User: The target is a topoisomerase from Oscillospiraceae.

Target sequence: MIDRRYNSGEQFVMYSKEEIEAARNTDMVRFLEQHEGFSFKSSDGWLICNEHDSLKINPDRYTWHWYSRNLFGKGAIDWLCKVNGYGFKDAVARLIMRGGEGI

Starting minibinder: QKSIAELLKKEISARYNEAAINPDPGLSADETAANIKLKIAKLFLKEATKRGIDPSSEKFMNELTEVYDVIEEAEKEGEKLAKALQ

Predicted structure:
């Protein structure tokens, strides 16, 4: 990784503002369908996960709430961090590496 | 009454502005922003619980969405401030 450098025996990852913005603009619904295997239905202006009926997504802003797990956020970076345990830089890396595949 | 976003707006703005004025040299800007968002999320949940807002309700999602809109505005203003101080 050309953008990585060492600091105290660990690599620093530096992402540009444009790369971070691209990760934030990820199509979250498509990401969840591909990454988690979820499917969604529309109900009264919300997307509700078929596999987990306590998971709702605002389709315009991609704010999401998974009330049975007491988790909420906005967008795919937050999801990777809060649901999947990624660090911020790892979440950005995951979305940039996979964002172009359209899976 | 006031939305949770309106209630928290000054707290949110102050946290992003303070981070711009006094950055922690041990943290990246993105790590600092993530820590602020975690603190705001706790304040939001505490207030929503205090108001008895049903977590499964449309009202909860609308309030949550408004808080994230305020966070995004405050983050942009904090970035402008940080740039101006350099």
């Amino acid at each position: 990784m050309i953008d990585r450098r060492y600091n105290s025996g660990e690599q620093f990852v530096m992402y540009s503002k444009e790369e971070i913005e691209a990760a934030r603009n990820t199509d979250m619904v498509r990401f969840l369908e591909q990454h988690e295997g979820f499917s969604f239905k529309s109900s009264d202006g919300w997307l509700i996960c078929n596999e987990h009926d306590s998971l709702k997504i605002n389709p315009d802003r991609y704010t999401w709430h998974w009330y049975s797990r007491n988790l909420f956020g906005k967008g795919a970076i937050d999801w990777l961090c809060k649901v999947n345990g990624y660090g911020f830089k790892d979440a950005v890396a995951r979305l940039i590496m996979r964002g172009g595949e359209g899976i | 009454q006031k939305s949770i976003a309106e209630l928290l707006k000054k707290e949110i703005s102050a946290r992003y502005n303070e981070a711009a004025i006094n950055p922690d040299p041990g943290l990246s800007a993105d790590e600092t922003a993530a820590n602020i968002k975690l603190k705001i999320a706790k304040l939001f949940l505490k207030e929503a619980t205090k108001r008895g807002i049903d977590p499964s309700s449309e009202k909860f999602m609308n309030e949550l969405t408004e808080v994230y809109d305020v966070i995004e505005e405050a983050e942009k203003e904090g970035e402008k401030l940080a740039k101006a101080l350099q």

Advisor: The structures and binding effects here are model predictions, so experiments might show something different.

User: With the starting binder as the template, what does Lys37 to Trp do?

Advisor: Predicted binding is weaker. A positive charge in the binder's second helix gives way to a bulky ring, but neither version docks reliably, so contacts cannot explain the loss.

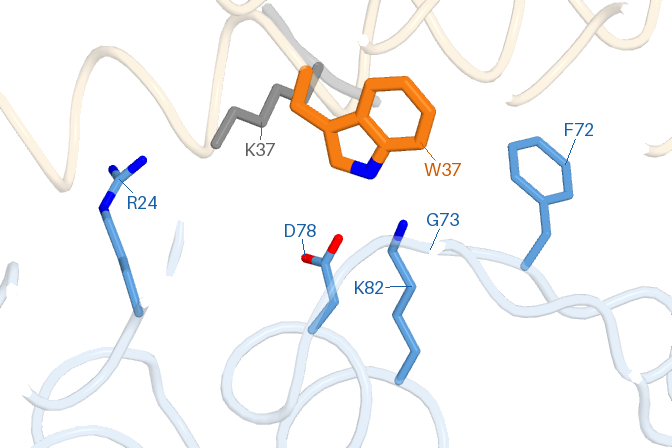
Lys37 to Trp, with the old side chain gray, the new one orange and target residues, including Arg24, Asp78 and Lys82, blue. These views use one predicted model apiece and draw its polar contacts as dashes; some don't hold up in repeat predictions, and the text doesn't count them.

User: What about Leu64 to Trp?

Advisor: This mutant ranks worse. The edit enlarges a hydrophobic side chain in the third helix, with no trustworthy pose before or after.

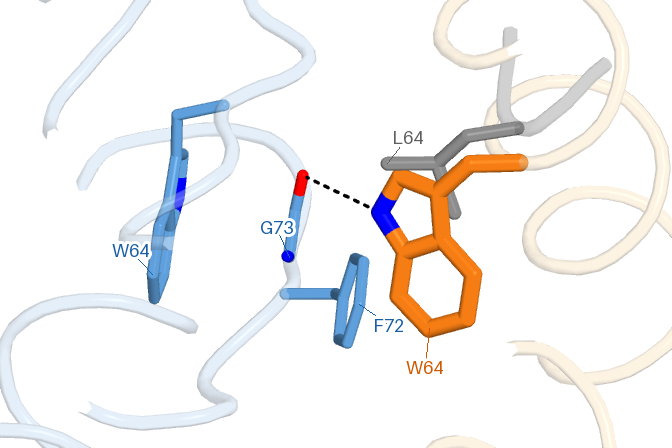
Leu64 to Trp, with target Trp64, Phe72 and Gly73.

User: And Tyr68 to Arg?

Advisor: It scores below the template. An aromatic position in the third helix becomes positively charged, and the binder's placement remains uncertain.

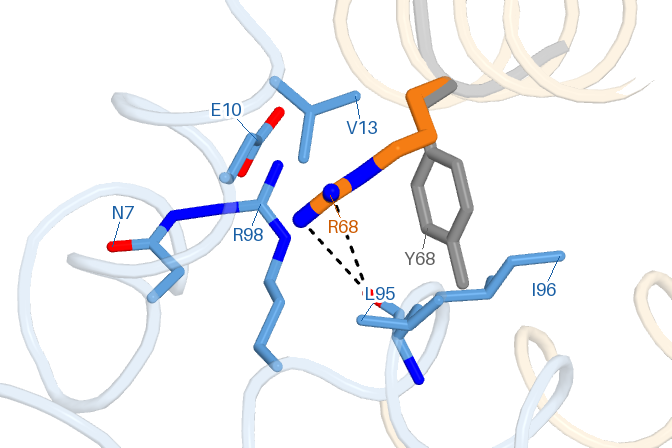
Tyr68 to Arg, with the old binder overlaid on the new pose and target Glu10, Val13 and Arg98 shown.

User: How does Tyr68 to Trp compare?

Advisor: It is also a predicted loss. The side chain stays aromatic while growing, but without a dependable pose the cause is unclear.

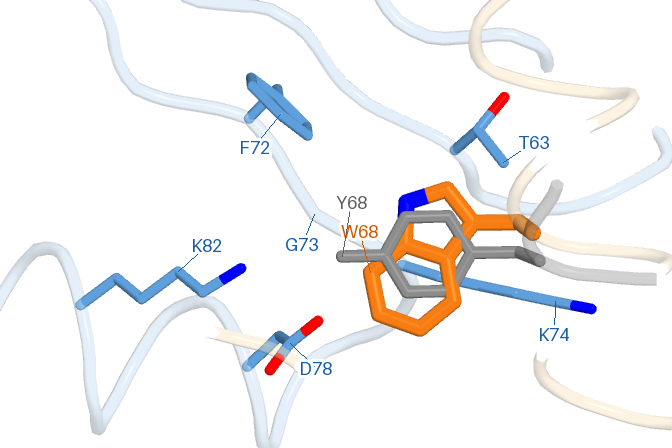
Tyr68 to Trp, with target Thr63, Phe72 and Lys74.

User: What happens with Leu45 to Ile?

Advisor: The ranking hardly moves, so leucine stays. The edit shifts a branch point on a second-helix side chain and leaves the docking unresolved.

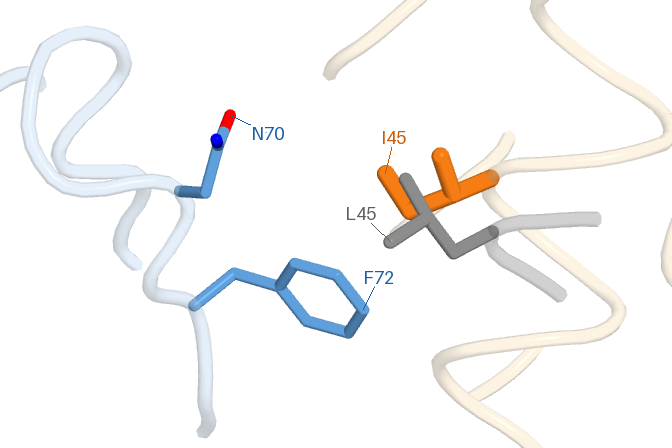
Leu45 to Ile, with target Asn70 and Phe72.

User: And Pro55 to Asn?

Advisor: Predicted binding is about the same, and proline is kept. Asparagine should loosen the loop before the third helix, but neither version has a clear placement.

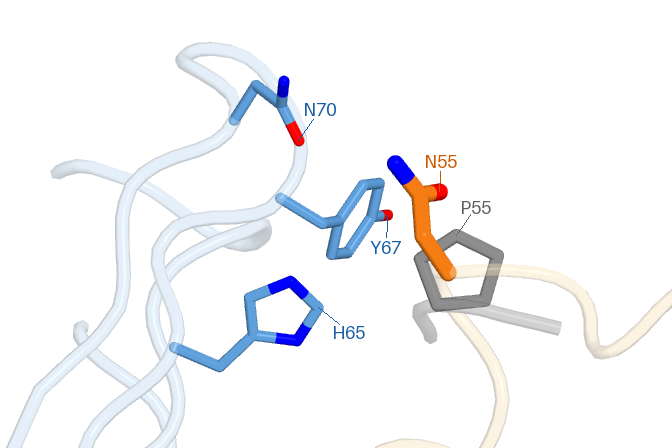
Pro55 to Asn, with target His65, Tyr67 and Asn70.

User: What does Met61 to Glu do?

Advisor: The mutant ranks worse. A hydrophobic side chain in the third helix becomes acidic, though both poses are too uncertain to show why that hurts.

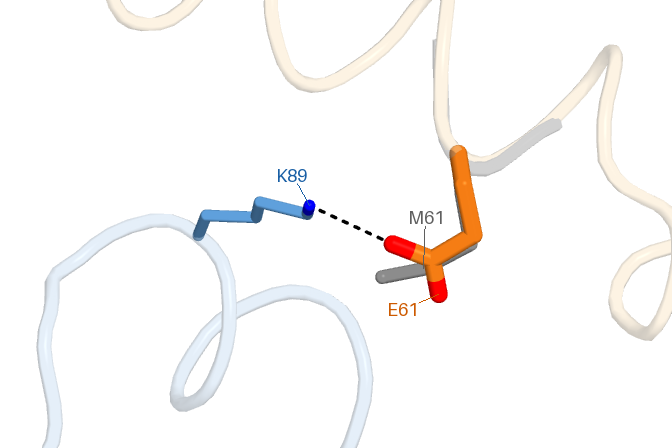
Met61 to Glu, with the old binder overlaid on the new pose and target Lys89 shown.

User: What about Phe60 to Trp?

Advisor: Predicted binding is stronger, and this mutant becomes the template. With phenylalanine the binder has no reliable placement. Now it has one, with Trp60 in the third helix resting against target His65 and Phe72. The larger ring plausibly covers these aromatic side chains well enough to anchor the helix.

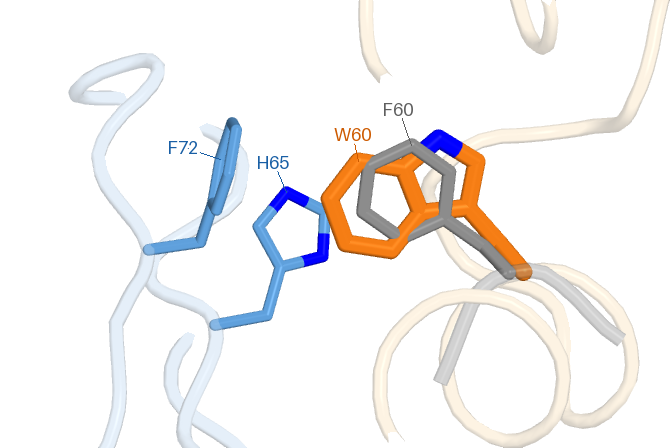
Phe60 to Trp, with target His65 and Phe72.

User: On that template, how does Leu64 to Gln fare?

Advisor: It is a large predicted loss, so leucine stays. Binder Leu64 lies against target Phe72, and with glutamine the pose becomes uncertain again. Since tryptophan also ranks worse here on the starting design, the position seems to need a hydrophobic side chain of moderate size.

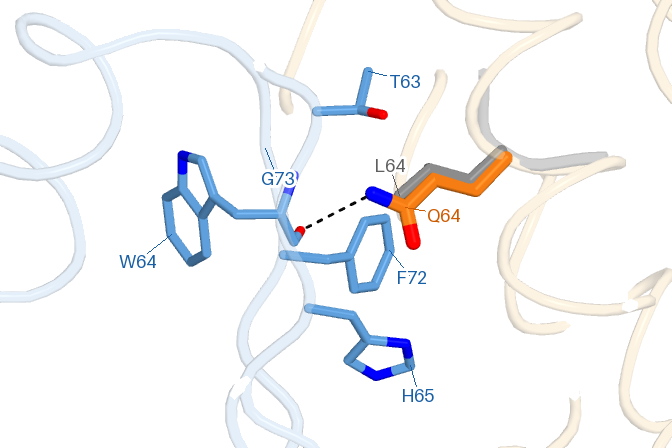
Leu64 to Gln, with target Thr63, His65 and Phe72.

User: And Ala41 to Asp?

Advisor: It scores far above the template and replaces it. Alanine, in the second helix, touches target Phe72; aspartate keeps that contact and adds a salt bridge to target Lys82. Binder Lys37 also pairs with target Asp78 and no longer sits near the like charge of target Arg24, while binder Met61 loses contact with target Lys56. Better charge matching along the second helix probably accounts for the gain.

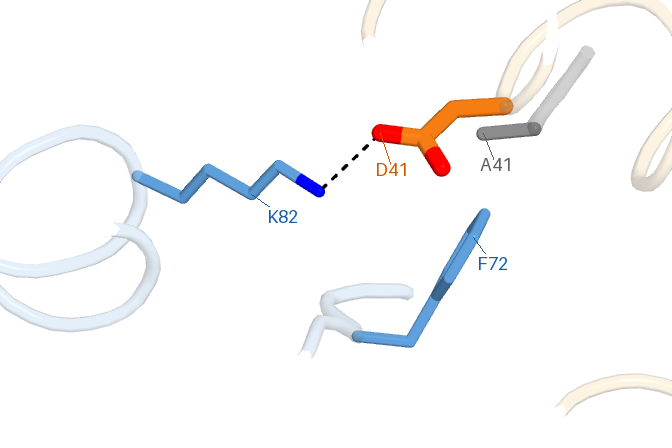
Ala41 to Asp, with target Phe72 and Lys82.

User: What does Ala34 to Tyr do?

Advisor: The mutant ranks better and is the new template. Alanine at this second-helix position reaches only target Phe88. Tyrosine also lies against target Cys81 and Asp78 and hydrogen-bonds to the latter, so a ring with a polar tip appears to suit this mixed surface. Elsewhere, binder Glu75 gains a salt bridge to target Arg24, which may help, although binder Asp41 now sits near the like charge of target Asp78.

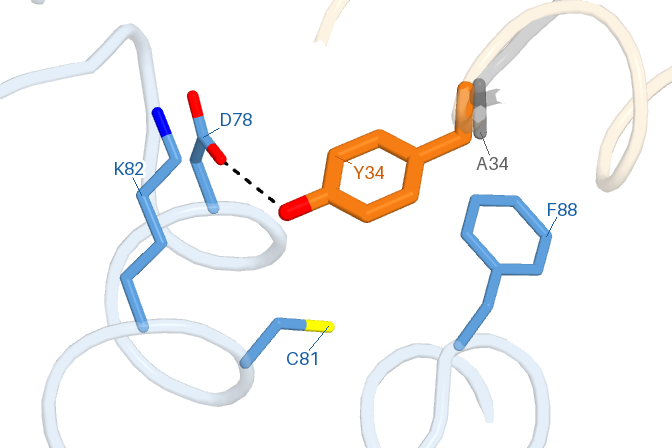
Ala34 to Tyr, with target Asp78, Cys81 and Phe88.

User: How about Thr65 to Asn?

Advisor: It scores level with the template, which stays. From the third helix, either side chain touches target Arg61 and hydrogen-bonds to target Thr63, which may explain the tie. Binder Glu31 loses its salt bridge to target Lys89, and binder Leu64 its contact with target Thr63, at no evident cost.

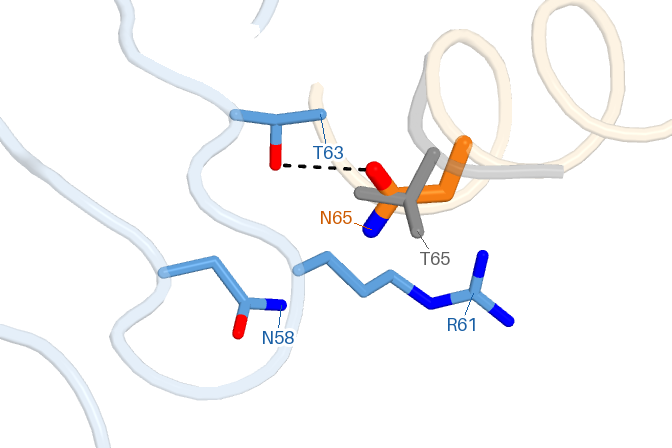
Thr65 to Asn, with target Asn58, Arg61 and Thr63.

User: And Leu45 to Tyr?

Advisor: Predicted binding is essentially unchanged, so the edit is not kept. Tyrosine preserves leucine's contact with target Phe72 and adds a hydrogen bond to target Asn70, while the bridge from binder Glu31 to target Lys89 disappears. These changes may cancel, or both may matter little.

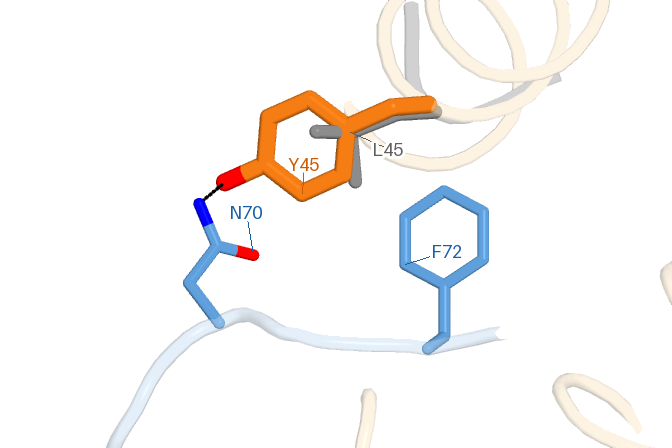
Leu45 to Tyr, with target Asn70 and Phe72.

User: What happens with Glu58 to Ser?

Advisor: There is no clear predicted gain or loss, and glutamate remains. Early in the third helix, it leans on target Trp46, whereas serine hydrogen-bonds to that residue. One interaction apparently substitutes for the other.

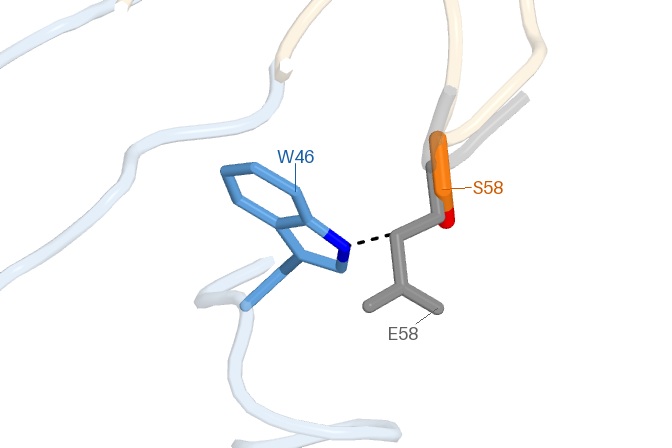
Glu58 to Ser, with target Trp46.

User: What about Thr65 to Val?

Advisor: It ranks about the same, leaving the template unchanged. Valine has a shape like threonine's and touches target Arg61 and Thr63, but cannot make the side-chain hydrogen bond to Thr63. That suggests the bond is dispensable as long as the space is filled.

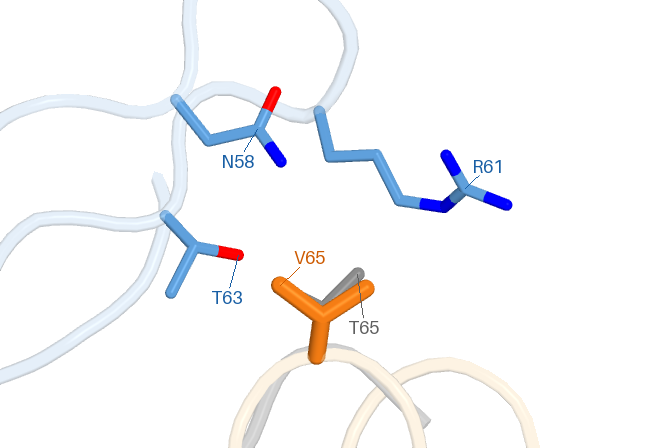
Thr65 to Val, with target Asn58, Arg61 and Thr63.

User: How does Asp30 to Leu fare?

Advisor: The mutant roughly ties with the template and is set aside. Aspartate, in the second helix, touches target Ile20 and Phe88 and forms a salt bridge with target Arg24. Leucine contacts all three without the bridge, and binder Glu31 no longer rests against target Lys89. Hydrophobic contact may make up for the lost charge pair.

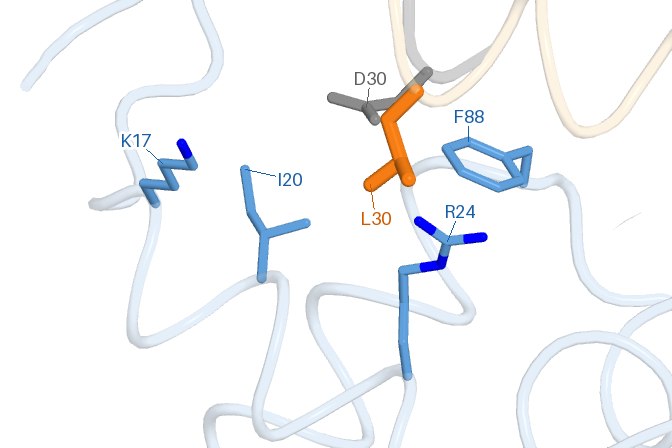
Asp30 to Leu, with target Ile20, Arg24 and Phe88.

User: And Leu45 to Pro?

Advisor: Predicted binding holds steady, and leucine stays. Proline still meets target Phe72, but binder Phe44 loses its contact with that ring and binder Glu31 its bridge to target Lys89. Proline also tends to disrupt helices, so the contacts do not readily explain this tolerance.

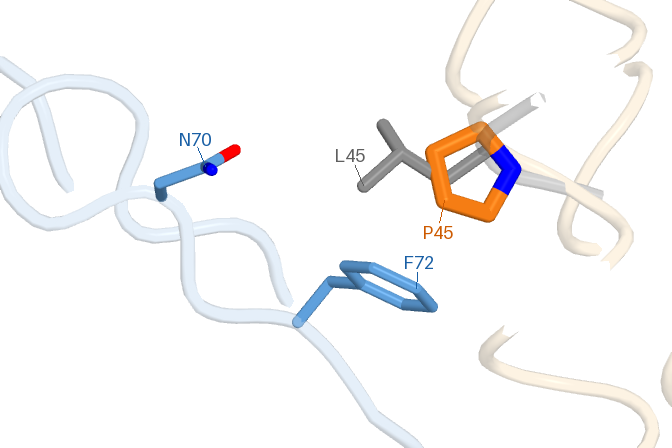
Leu45 to Pro, with target Asn70 and Phe72.

User: What does Tyr68 to Met do?

Advisor: It scores about even with the template and is not carried forward. Methionine covers target Thr63, Gly73 and Lys74 as tyrosine does, though binder Met61 and Leu64 lose touch with target Thr63. A ring seems unnecessary here. The losses with arginine and tryptophan might reflect positive charge near target Lys74 and excess bulk, but they come from the starting design, whose pose is uncertain.

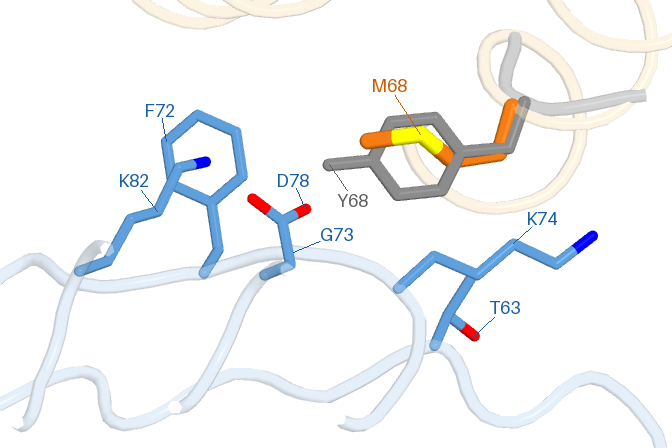
Tyr68 to Met, with target Thr63, Gly73 and Lys74.

User: Which design is best overall, and what does this target want from a binder?

Advisor: The best in the series carries Phe60 to Trp, Ala41 to Asp and Ala34 to Tyr. It ranks far better than the start and has a confidently predicted interface.

Its sequence: QKSIAELLKKEISARYNEAAINPDPGLSADETAYNIKLKIDKLFLKEATKRGIDPSSEKWMNELTEVYDVIEEAEKEGEKLAKALQ

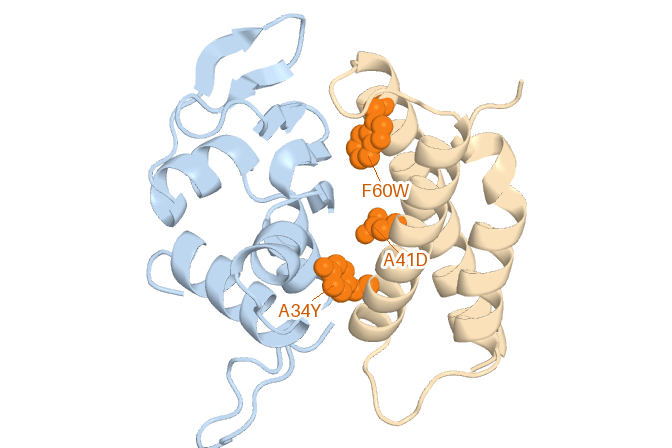
The whole final complex, with the target pale blue, the binder pale orange and side chains that differ from the start as orange spheres.

The predictions favor two helices that surround target Phe72 with hydrophobic side chains. Binder position 60 prefers tryptophan's large ring, which spans target His65 and Phe72, and position 64 a medium-sized nonpolar residue such as leucine. Binder Met61 extends this patch toward target Trp46 and Ile57.

On the second helix, they favor an acid at 41 for target Lys82, lysine at 37 for target Asp78, and tyrosine at 34 against target Asp78, Cys81 and Phe88. Binder Asp69, Glu72, Glu75 and Glu79 pair with target Arg61, Lys74, Arg24 and Lys17, respectively, although no edit tests them.

Binder positions 30, 45, 58 and 65 accept the replacements tried with little change in predicted binding, and 68 accepts methionine. The clearest thing to avoid is a polar residue like glutamine at 64. With less structural support, the predictions also disfavor tryptophan at 37, 64 or 68, glutamate at 61 and arginine at 68.